The target is a GST C-terminal domain-containing protein from Aspergillaceae.

Target sequence: MNVFDEEKRGFTALYTPSRSEDGITVAILLELLRQPHSVHIVDKVEAINDVEARNTATLLPAIVDTADSGVKKIIDGNLITEYLLGRYDKDLKLSCPEGSNQAREVDDWLSFLNGSAHHFQPPSGDNLSGEETTPSVREVLRIYLHLEQQLQKMLTQYLVGSRLTLADLVAFPFAATADSYGLDLERFPQVTALYNRLMSEHFVRRALAAVKIA

Starting nanobody, numbered sequentially along the chain: QVQLQESGGGLVQAGGSLRLSCTVSGRNSNVLLTGWFRQAAGKGREFVAAMGSRSGGTYHTDSVKGRFTISKDSAKNTMYLQMNSLKPEDTAVYYCAHLTGGSDFYRAENYDNWGQGTQVTVSS

Here is the predicted structure of the unmutated complex.
């Protein structure tokens, strides 16, 4: 009779720097997907208090996802969203149909956002853990100007179509951390509208509180 | 059992194009990315490109960005690597593989289910 008898329960520990755009995206995803989780603010992989994760992860943010069987998976960097969507987005809350125009538009946004702000820098030479990077003010400003331009042209309130997608969740943290770059959000009406729209969601506000952004 | 098979390699002149295929037999719901690596003579396996299982997101190393395009046909369980504007330094054995867990998707040691590889030779 219990409809939840066979439902698996896992737990996800998120390790992220404060004000990390990628960390904010992961925190929002965990809330949206209703994944049981904790958030731990760390500045370096070496500060992660889970020994296996500290030995395995090379980037922040990182997650330790423990299945209800006790099996752990350690995922870091840009792979976390792939992992969370593949494992926990069974109802396709954020995923788009394969081959759809929406899927292509999301991919275009992710390529732009990742290429503008999160440089892919594999480990080299003497740096075996890879280089952790944050975007420059110039890169964030480029993102803002592109968001302004595209949102001004759209009839919808979201980056892709009329509903929330991963594109919105990846873009939102740049607005939420505007003060870290000395940028005045009020000078960007469309970025401000995106920020307010996502802030109206309870799961977004819970995520921001968890990563200690007031 | 999951097995991957690469095909489509060959000899091509510089500036030419090739399309590699990676066909998957079997199913593994834990796959995060399907990736392409290459190995030139005397070197280790180098990341080329990968595609996300859920998001459809793609990743390319800088040296191939703009020249190589990754795509998939889910009905045929096949991923493609379209290689344009080929250069002699693209000469290598190309492998596809699955990433099911771990950390850095650009590290070959994090991948499983490697195919046998297909040779691409670009003459000058």
């Amino acid at each position: 009779m219990n409809v939840f008898d066979e439902e698996k329960r896992g737990f996800t520990a998120l390790y992220t720097p404060s004000r990390s755009e990628d960390g904010i995206t992961v925190a929002i995803l965990l809330e949206l997907l209703r994944q049981p989780h904790s958030v731990h603010i760390v500045d370096k992989v070496e500060a992660i208090n889970d020994v296996e994760a500290r030995n395995t992860a090379t980037l922040l943010p990182a997650i330790v996802d423990t299945a209800d069987s006790g099996v752990k998976k350690i995922i870091d960097g840009n792979l976390i969203t792939e992992y969370l969507l593949g494992r926990y987005d069974k109802d396709l809350k954020l995923s788009c149909p394969e081959g759809s125009n929406q899927a292509r538009e999301v991919d275009d946004w992710l390529s732009f956002l990742n290429g503008s702000a999160h440089h892919f820098q594999p480990p080299s030479g003497d740096n075996l853990s890879g280089e952790e990077t944050t975007p420059s003010v110039r890169e964030v400003l480029r993102i803002y100007l592109h968001l302004e331009q595209q949102l001004q042209k759209m009839l919808t309130q979201y980056l892709v179509g009329s509903r929330l997608t991963l594109a919105d969740l990846v873009a939102f943290p740049f607005a939420a951390t505007a003060d870290s770059y000395g940028l005045d959000l009020e000078r960007f009406p469309q970025v401000t509208a995106l920020y307010n729209r996502l802030m109206s969601e309870h799961f977004v506000r819970r995520a921001l509180a968890a990563v200690k952004i007031a | 059992q999951v097995q991957l098979q690469e095909s489509g390699g060959g000899l091509v002149q510089a500036g030419g194009s090739l399309r590699l295929s990676c066909t998957v037999s079997g199913r593994n719901s834990n796959v995060l990315l399907t990736g392409w690596f290459r190995q030139a003579a005397g070197k280790g396996r180098e990341f080329v490109a990968a595609m996300g299982s859920r998001s459809g997101g793609t990743y390319h190393t800088d040296s191939v960005k703009g020249r190589f395009t990754i795509s998939k046909d889910s009905a045929k369980n096949t991923m493609y690597l379209q290689m344009n504007s080929l250069k002699p330094e693209d000469t290598a054995v190309y492998y596809c593989a699955h990433l099911t867990g771990g950390s850095d998707f650009y590290r070959a040691e994090n991948y499983d289910n490697w195919g046998q590889g297909t040779q691409v030779t670009v003459s000058s």

All structures and binding outcomes here are computed, not measured.

The first step swaps Arg54→Lys and Gly57→Arg in the nanobody's CDR2, and Gly102→Asn in CDR3. Arg54 rests on the target's Leu85 and Gly86, while both glycines only graze the surface. The variant is predicted to bind about as well as the start, which stays. Arg57 hydrogen-bonds to target Asn78, but binder Leu99 loses target Leu79, so gains and losses may cancel.

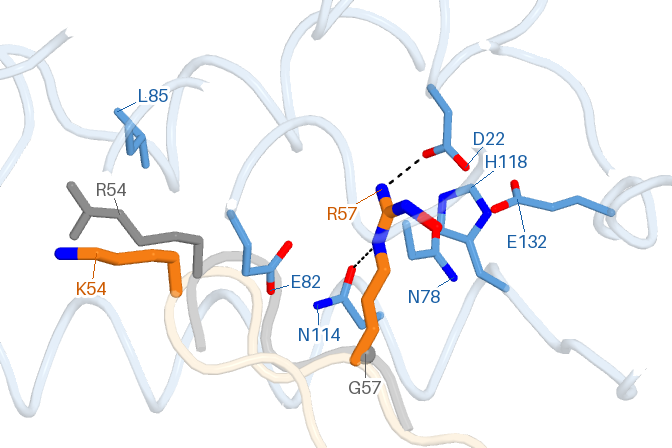
Arg54→Lys and Gly57→Arg near Asn78, Glu82 and Leu85, with old side chains gray, new ones orange and target residues blue. In every panel, a dashed line is a polar contact in that particular model; the description keeps to bonds found in a majority of the models.

Next come Leu33→Tyr in CDR1, Gly57→His and Leu99→Val in CDR3. Both leucines lie against the target's Leu79, and Leu33 also meets Glu82. This version underperforms in silico and has no reliable docked structure. Resizing both leucines may spoil a hydrophobic fit, though the histidine could also be responsible.

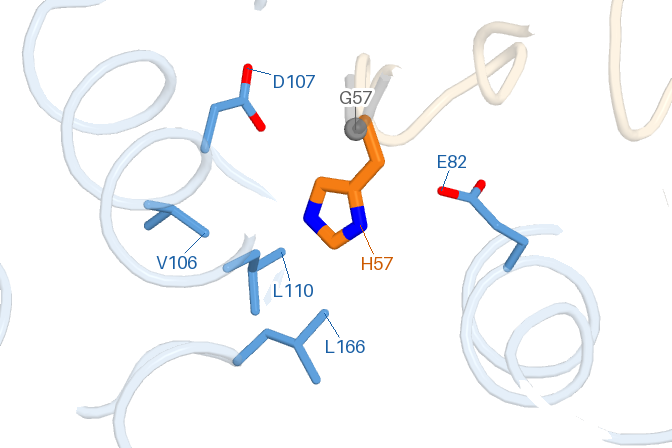
Gly57→His overlaid on the earlier pose, near target Glu82, Asp107 and Leu110.

Three CDR3 swaps follow: Leu99→Arg, Thr100→Val and Phe105→Gly. Leu99 and Phe105 share the target's Leu79, Phe105 also touches Phe120, and Thr100 has no lasting partner. Predicted binding is worse, and the placement is uncertain. Adding a charge and removing a ring plausibly suits this greasy patch poorly.

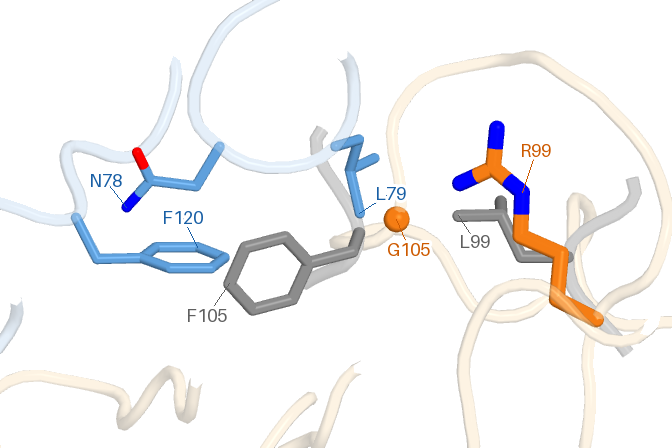
Leu99→Arg and Phe105→Gly beside target Leu79 and Phe120.

Asp104→Arg changes a CDR3 residue that hydrogen-bonds to the target's Thr58 and sits near the like-charged Asp76. In silico, it is a draw. The arginine leans on Thr58 and bonds to the backbone of target Asn55, but removing the charge repulsion is apparently not enough. The start remains the best design so far.

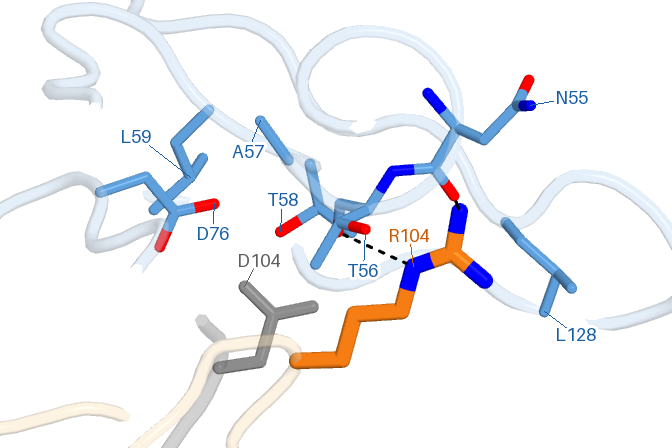
Asp104→Arg near target Asn55, Thr58 and Asp76.

Tyr106→Phe takes the hydroxyl off a CDR3 ring lying on the target's Phe120, Pro122 and Pro123. Predicted binding hardly moves, and the swap is not kept. Phenylalanine has the same partners, suggesting the hydroxyl adds little.

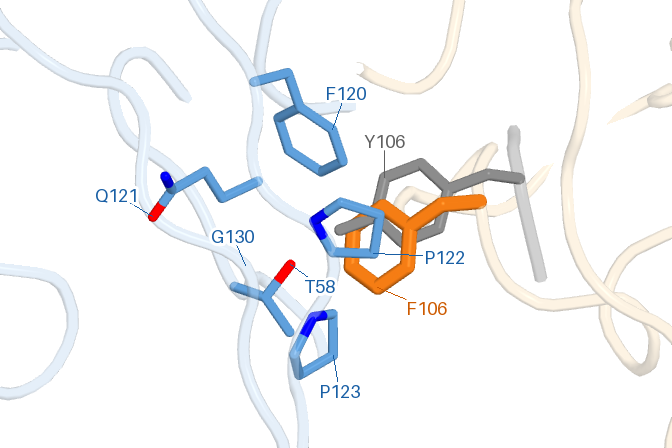
Tyr106→Phe against target Phe120, Pro122 and Pro123.

The next step combines Ser55→Thr in CDR2 with Gly57→Arg and Asp104→Arg. Ser55 hydrogen-bonds to the target's Glu82, Gly57 brushes Glu82 and Asp107, and Asp104 bonds to Thr58. The trio outperforms the start in silico and becomes the best design so far. Thr55 keeps its bond, packs against target Thr81 and Glu82, and adds backbone hydrogen bonds with Glu82 and Asn114. Arg57 lies along target Asn78 and Asn114 and forms a salt bridge with Asp22. Threonine's extra methyl may tighten the fit, but it is never tested alone.

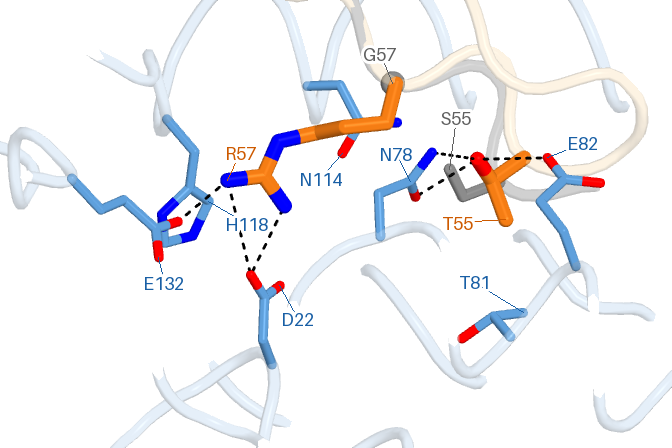
Ser55→Thr and Gly57→Arg among target Asp22, Asn78, Thr81, Glu82 and Asn114.

Arg104→Tyr replaces a side chain that touches the target's Thr58 and bonds to the Thr56 backbone. The two designs tie in silico, so arginine stays. Tyrosine keeps those contacts and adds a bond to the backbone of target Asn55. This position seems tolerant of quite different chemistry.

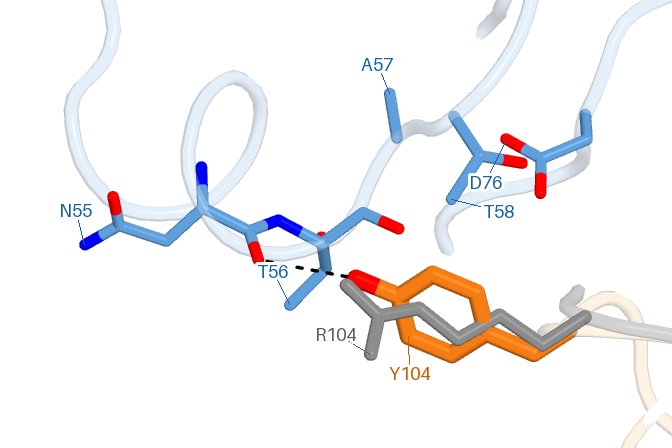
Arg104→Tyr near target Asn55, Thr56 and Thr58.

In CDR1, Leu32→Tyr enlarges a residue nestled against the target's Glu82 and Tyr83. The variant is predicted to bind far worse. Tyrosine retains both partners and even reaches Leu79, so the contacts do not explain the drop. A rigid ring may simply fit less comfortably than leucine.

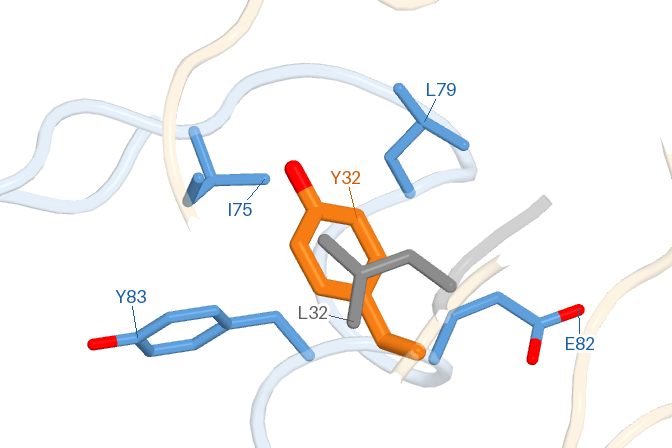
Leu32→Tyr beside target Leu79, Glu82 and Tyr83.

Arg57→Glu reverses the charge of the residue that pairs with the target's Asp22 and lines Asn78 and Asn114. It underperforms badly in silico, with no dependable binding mode. A negative charge is probably unwelcome so near an aspartate.

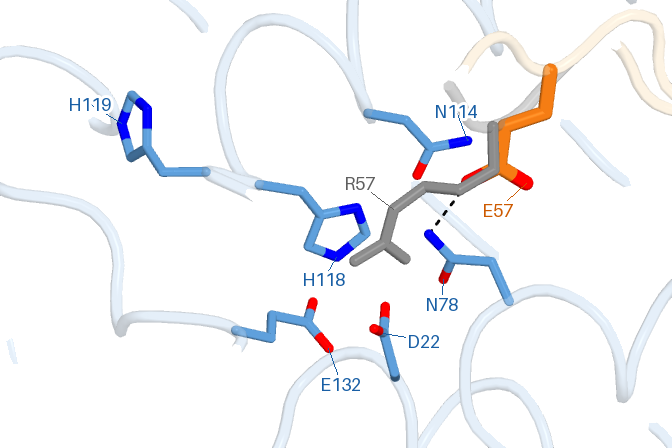
Arg57→Glu near target Asp22, Asn78 and Asn114.

Tyr59→Ala in CDR2 arrives with Gly102→Phe and Tyr106→Met. Both tyrosines touch the target's Phe120, with Tyr59 also on Asn78 and Tyr106 on Pro122 and Pro123. Gly102 skims Ile74, Ile75 and Leu79. Predicted binding is much worse, and no convincing complex emerges. Lost aromatic packing or crowding at 102 could each account for it.

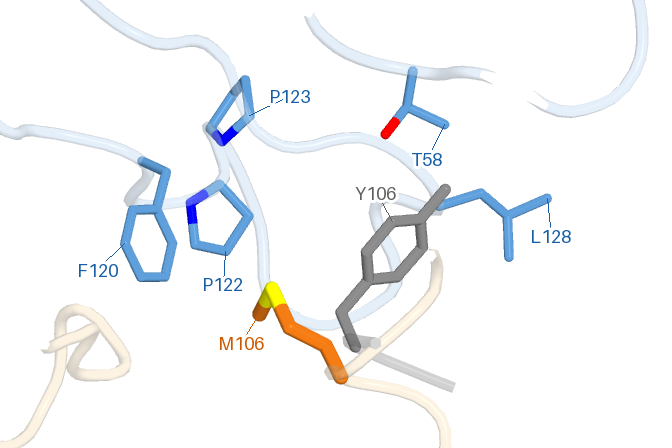
Tyr106→Met by target Phe120, Pro122 and Pro123.

Then come Ser29→Asp in CDR1, with Gly101→Asp and Phe105→Tyr in CDR3. Only Phe105 has steady partners, the target's Leu79 and Phe120. This design is predicted to bind better, and all three swaps are carried forward. The nanobody shifts, putting Tyr105 on target Phe120 and Pro122 and bringing Arg104 onto Phe120. The aspartates make only glancing contact, Asp101 near the target's Lys72 and Lys73, whose positive charge may complement it.

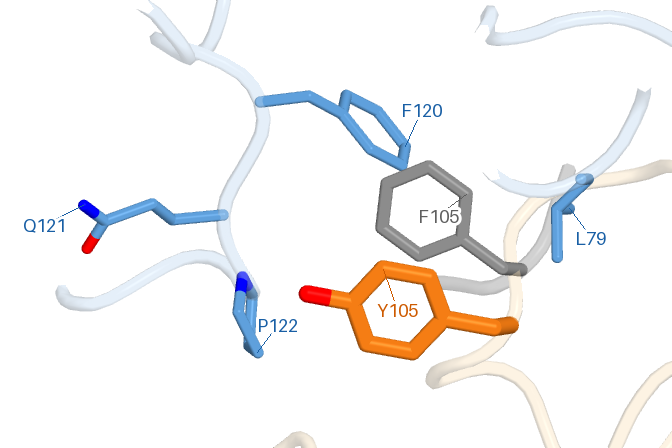
Phe105→Tyr near target Leu79, Phe120 and Pro122.

The following step makes Leu33→Val, Arg57→Pro and Thr100→Ser. Leu33 sits on the target's Leu79, Arg57 now bonds to Asn78 and touches Leu110, and Thr100 grazes Lys72. The variant falls far behind in silico. Valine still reaches Leu79, but proline loses the arginine's contacts and several CDR3 contacts disappear. Proline's short, rigid ring is a plausible cause, though not an isolated one.

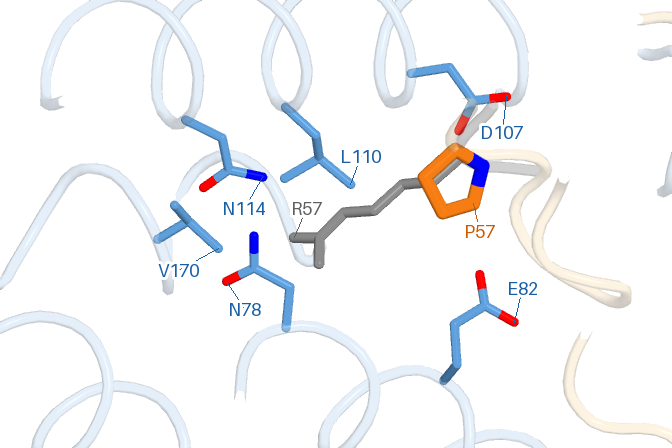
Arg57→Pro near target Asn78, Glu82 and Leu110.

Asp29→Ser and Tyr105→Phe restore two original residues, alongside Arg107→Asn in CDR3. Asp29 brushes the target's Gly86, Tyr105 covers Phe120 and Pro122, and Arg107 holds nothing steadily. The result is predicted to bind worse. Phe105 returns to target Leu79 and Arg104 leaves Phe120, hinting that the earlier gain involves more than Asp101.

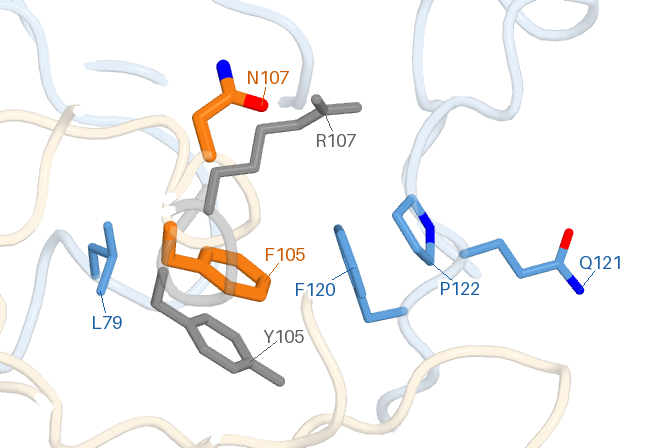
Tyr105→Phe and Arg107→Asn, with target Leu79, Phe120 and Pro122.

Back in CDR2, the swaps are Gly52→Asp, Thr55→Tyr and Gly56→Asn. Thr55 hydrogen-bonds to the target's Glu82 and touches Leu166, while both glycines lightly contact Glu82. The design underperforms by a wide margin in silico and cannot be placed reliably. The loop may lack room for larger residues, and Asp52 could repel Glu82.

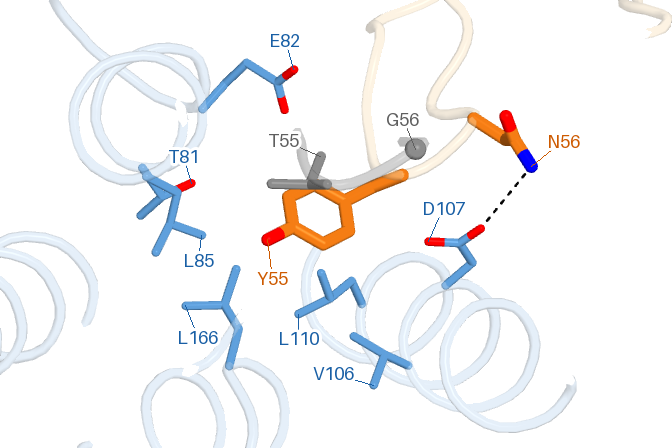
Thr55→Tyr and Gly56→Asn near target Glu82, Asp107 and Leu166.

Gly102→Ser adds a small polar side chain where CDR3 skims the target's Lys73, Ile74, Ile75 and Leu79. It is predicted to bind far better and becomes the best design so far. The serine itself has no steady partner. Instead, the nanobody settles differently: Arg54 forms a salt bridge with target Glu82 and Asn30 meets target Arg87, while Leu99 leaves Leu79 and Arg104 and Tyr105 leave Phe120. The benefit is probably indirect, perhaps through the loop's shape.

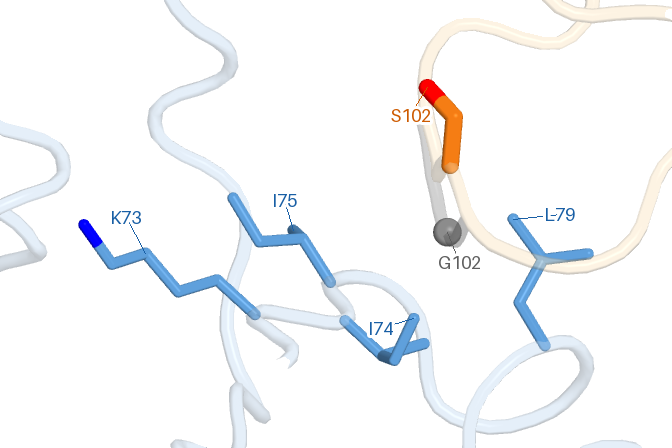
Gly102→Ser beside target Lys73, Ile74, Ile75 and Leu79.

Asn30→Asp in CDR1 is tried with Gly56→Tyr and Tyr105→Ile. Asn30 rests on the target's Arg87, Gly56 grazes Glu82 and Asn114, and Tyr105 lies on Pro122. Predicted binding drops sharply. Tyr56 bonds to target Asp107, but the framework's Lys72 loses its salt bridge to that residue. Asp30 and Ile105 also lose their predecessors' packing, so the cost may be shared.

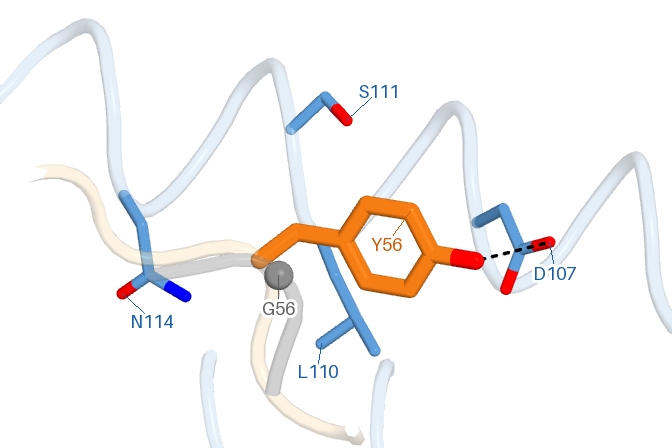
Gly56→Tyr near target Asp107, Leu110 and Asn114.

Another step brings Thr55→Pro, Arg57→Lys and Tyr106→Leu. Thr55 grips the target's Glu82, Arg57 lines Asn78 and Asn114 and bonds to the Phe120 backbone, and Tyr106 touches Gly125. The variant is predicted to bind much worse, with no trustworthy structure. Proline lacks both threonine's hydroxyl and its backbone NH, which could undo the hydrogen bonding at 55.

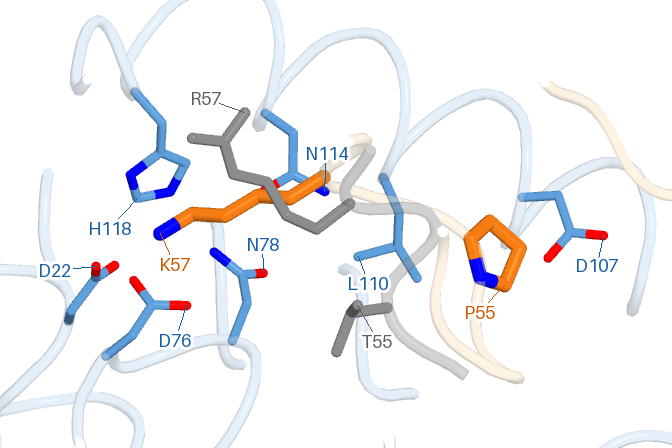
Thr55→Pro and Arg57→Lys overlaid on the earlier pose, near target Asn78, Asp107 and Asn114.

Leu32→Phe and Gly52→Ala are then combined with Arg57→Lys. Leu32 sits against the target's Glu82 and Tyr83, Gly52 just reaches Glu82, and Arg57 bonds to the Phe120 backbone. This set underperforms heavily in silico. Lysine keeps the packing on target Asn78 and Asn114 but loses that bond. Phe32 and Ala52 both press on Glu82 as the nanobody moves, and Thr55 loses its packing and side-chain bond there. Crowding around the glutamate may be the reason.

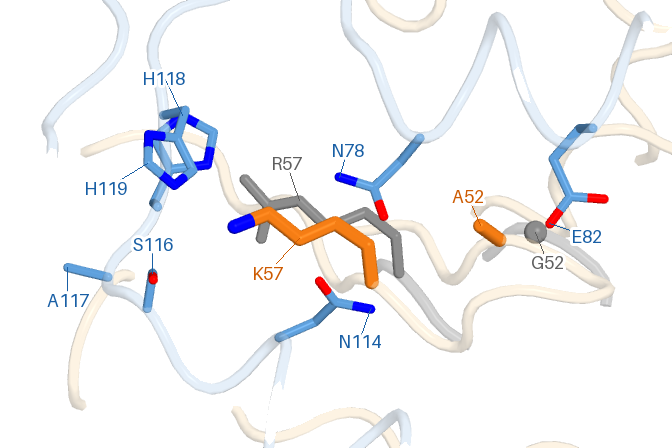
Arg57→Lys and Gly52→Ala near target Asn78, Glu82 and Asn114.

The best design overall carries Ser29→Asp, Ser55→Thr, Gly57→Arg, Gly101→Asp, Gly102→Ser, Asp104→Arg and Phe105→Tyr. It has a confidently modelled interface and is predicted to bind far better than the start.

Its sequence: QVQLQESGGGLVQAGGSLRLSCTVSGRNDNVLLTGWFRQAAGKGREFVAAMGSRTGRTYHTDSVKGRFTISKDSAKNTMYLQMNSLKPEDTAVYYCAHLTDSSRYYRAENYDNWGQGTQVTVSS

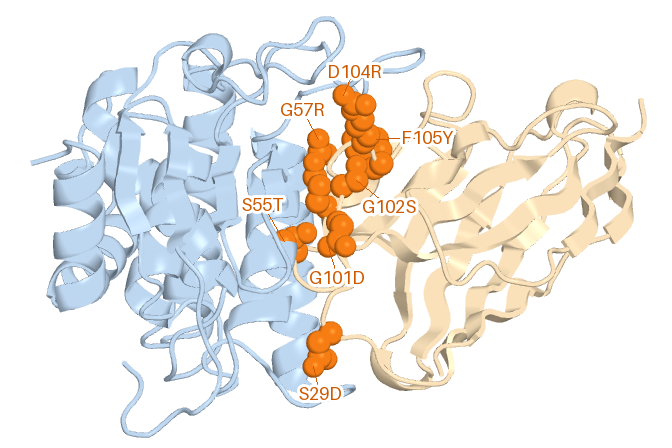
The final complex, with the target pale blue, the nanobody pale orange and the changed side chains as orange spheres.

The predictions favor a binder built around the target's Glu82. Binder residues 53 to 55 engage it through backbone hydrogen bonds, with a salt bridge from Arg54 and a hydroxyl from Thr55. Next door, arginine at 57 supplies a long side chain for target Asn78 and Asn114 and a hydrogen bond to the Phe120 backbone. Leucines at 32 and 33 cover target Tyr83 and Leu79, helped by Tyr59, which also bonds to target Asp76.

In CDR3, the predictions favor an acid at 101, which ends up paired with the target's Lys72 and Arg87, a small serine at 102, and aromatic rings at 105 and 106 over the target's Pro122 and Gly125. The binder's Ser103 bonds to the backbone of target Ile75, and its framework Lys72 pairs with target Asp107. Position 104 appears forgiving.

The clearest things to avoid are tyrosine at 32 and glutamate at 57, each predicted to be very costly on its own. Phenylalanine at 32, proline at 55 or 57, lysine at 57 and larger residues at 52, 55 or 56 also look unfavorable, though they are seen only in combination with other swaps.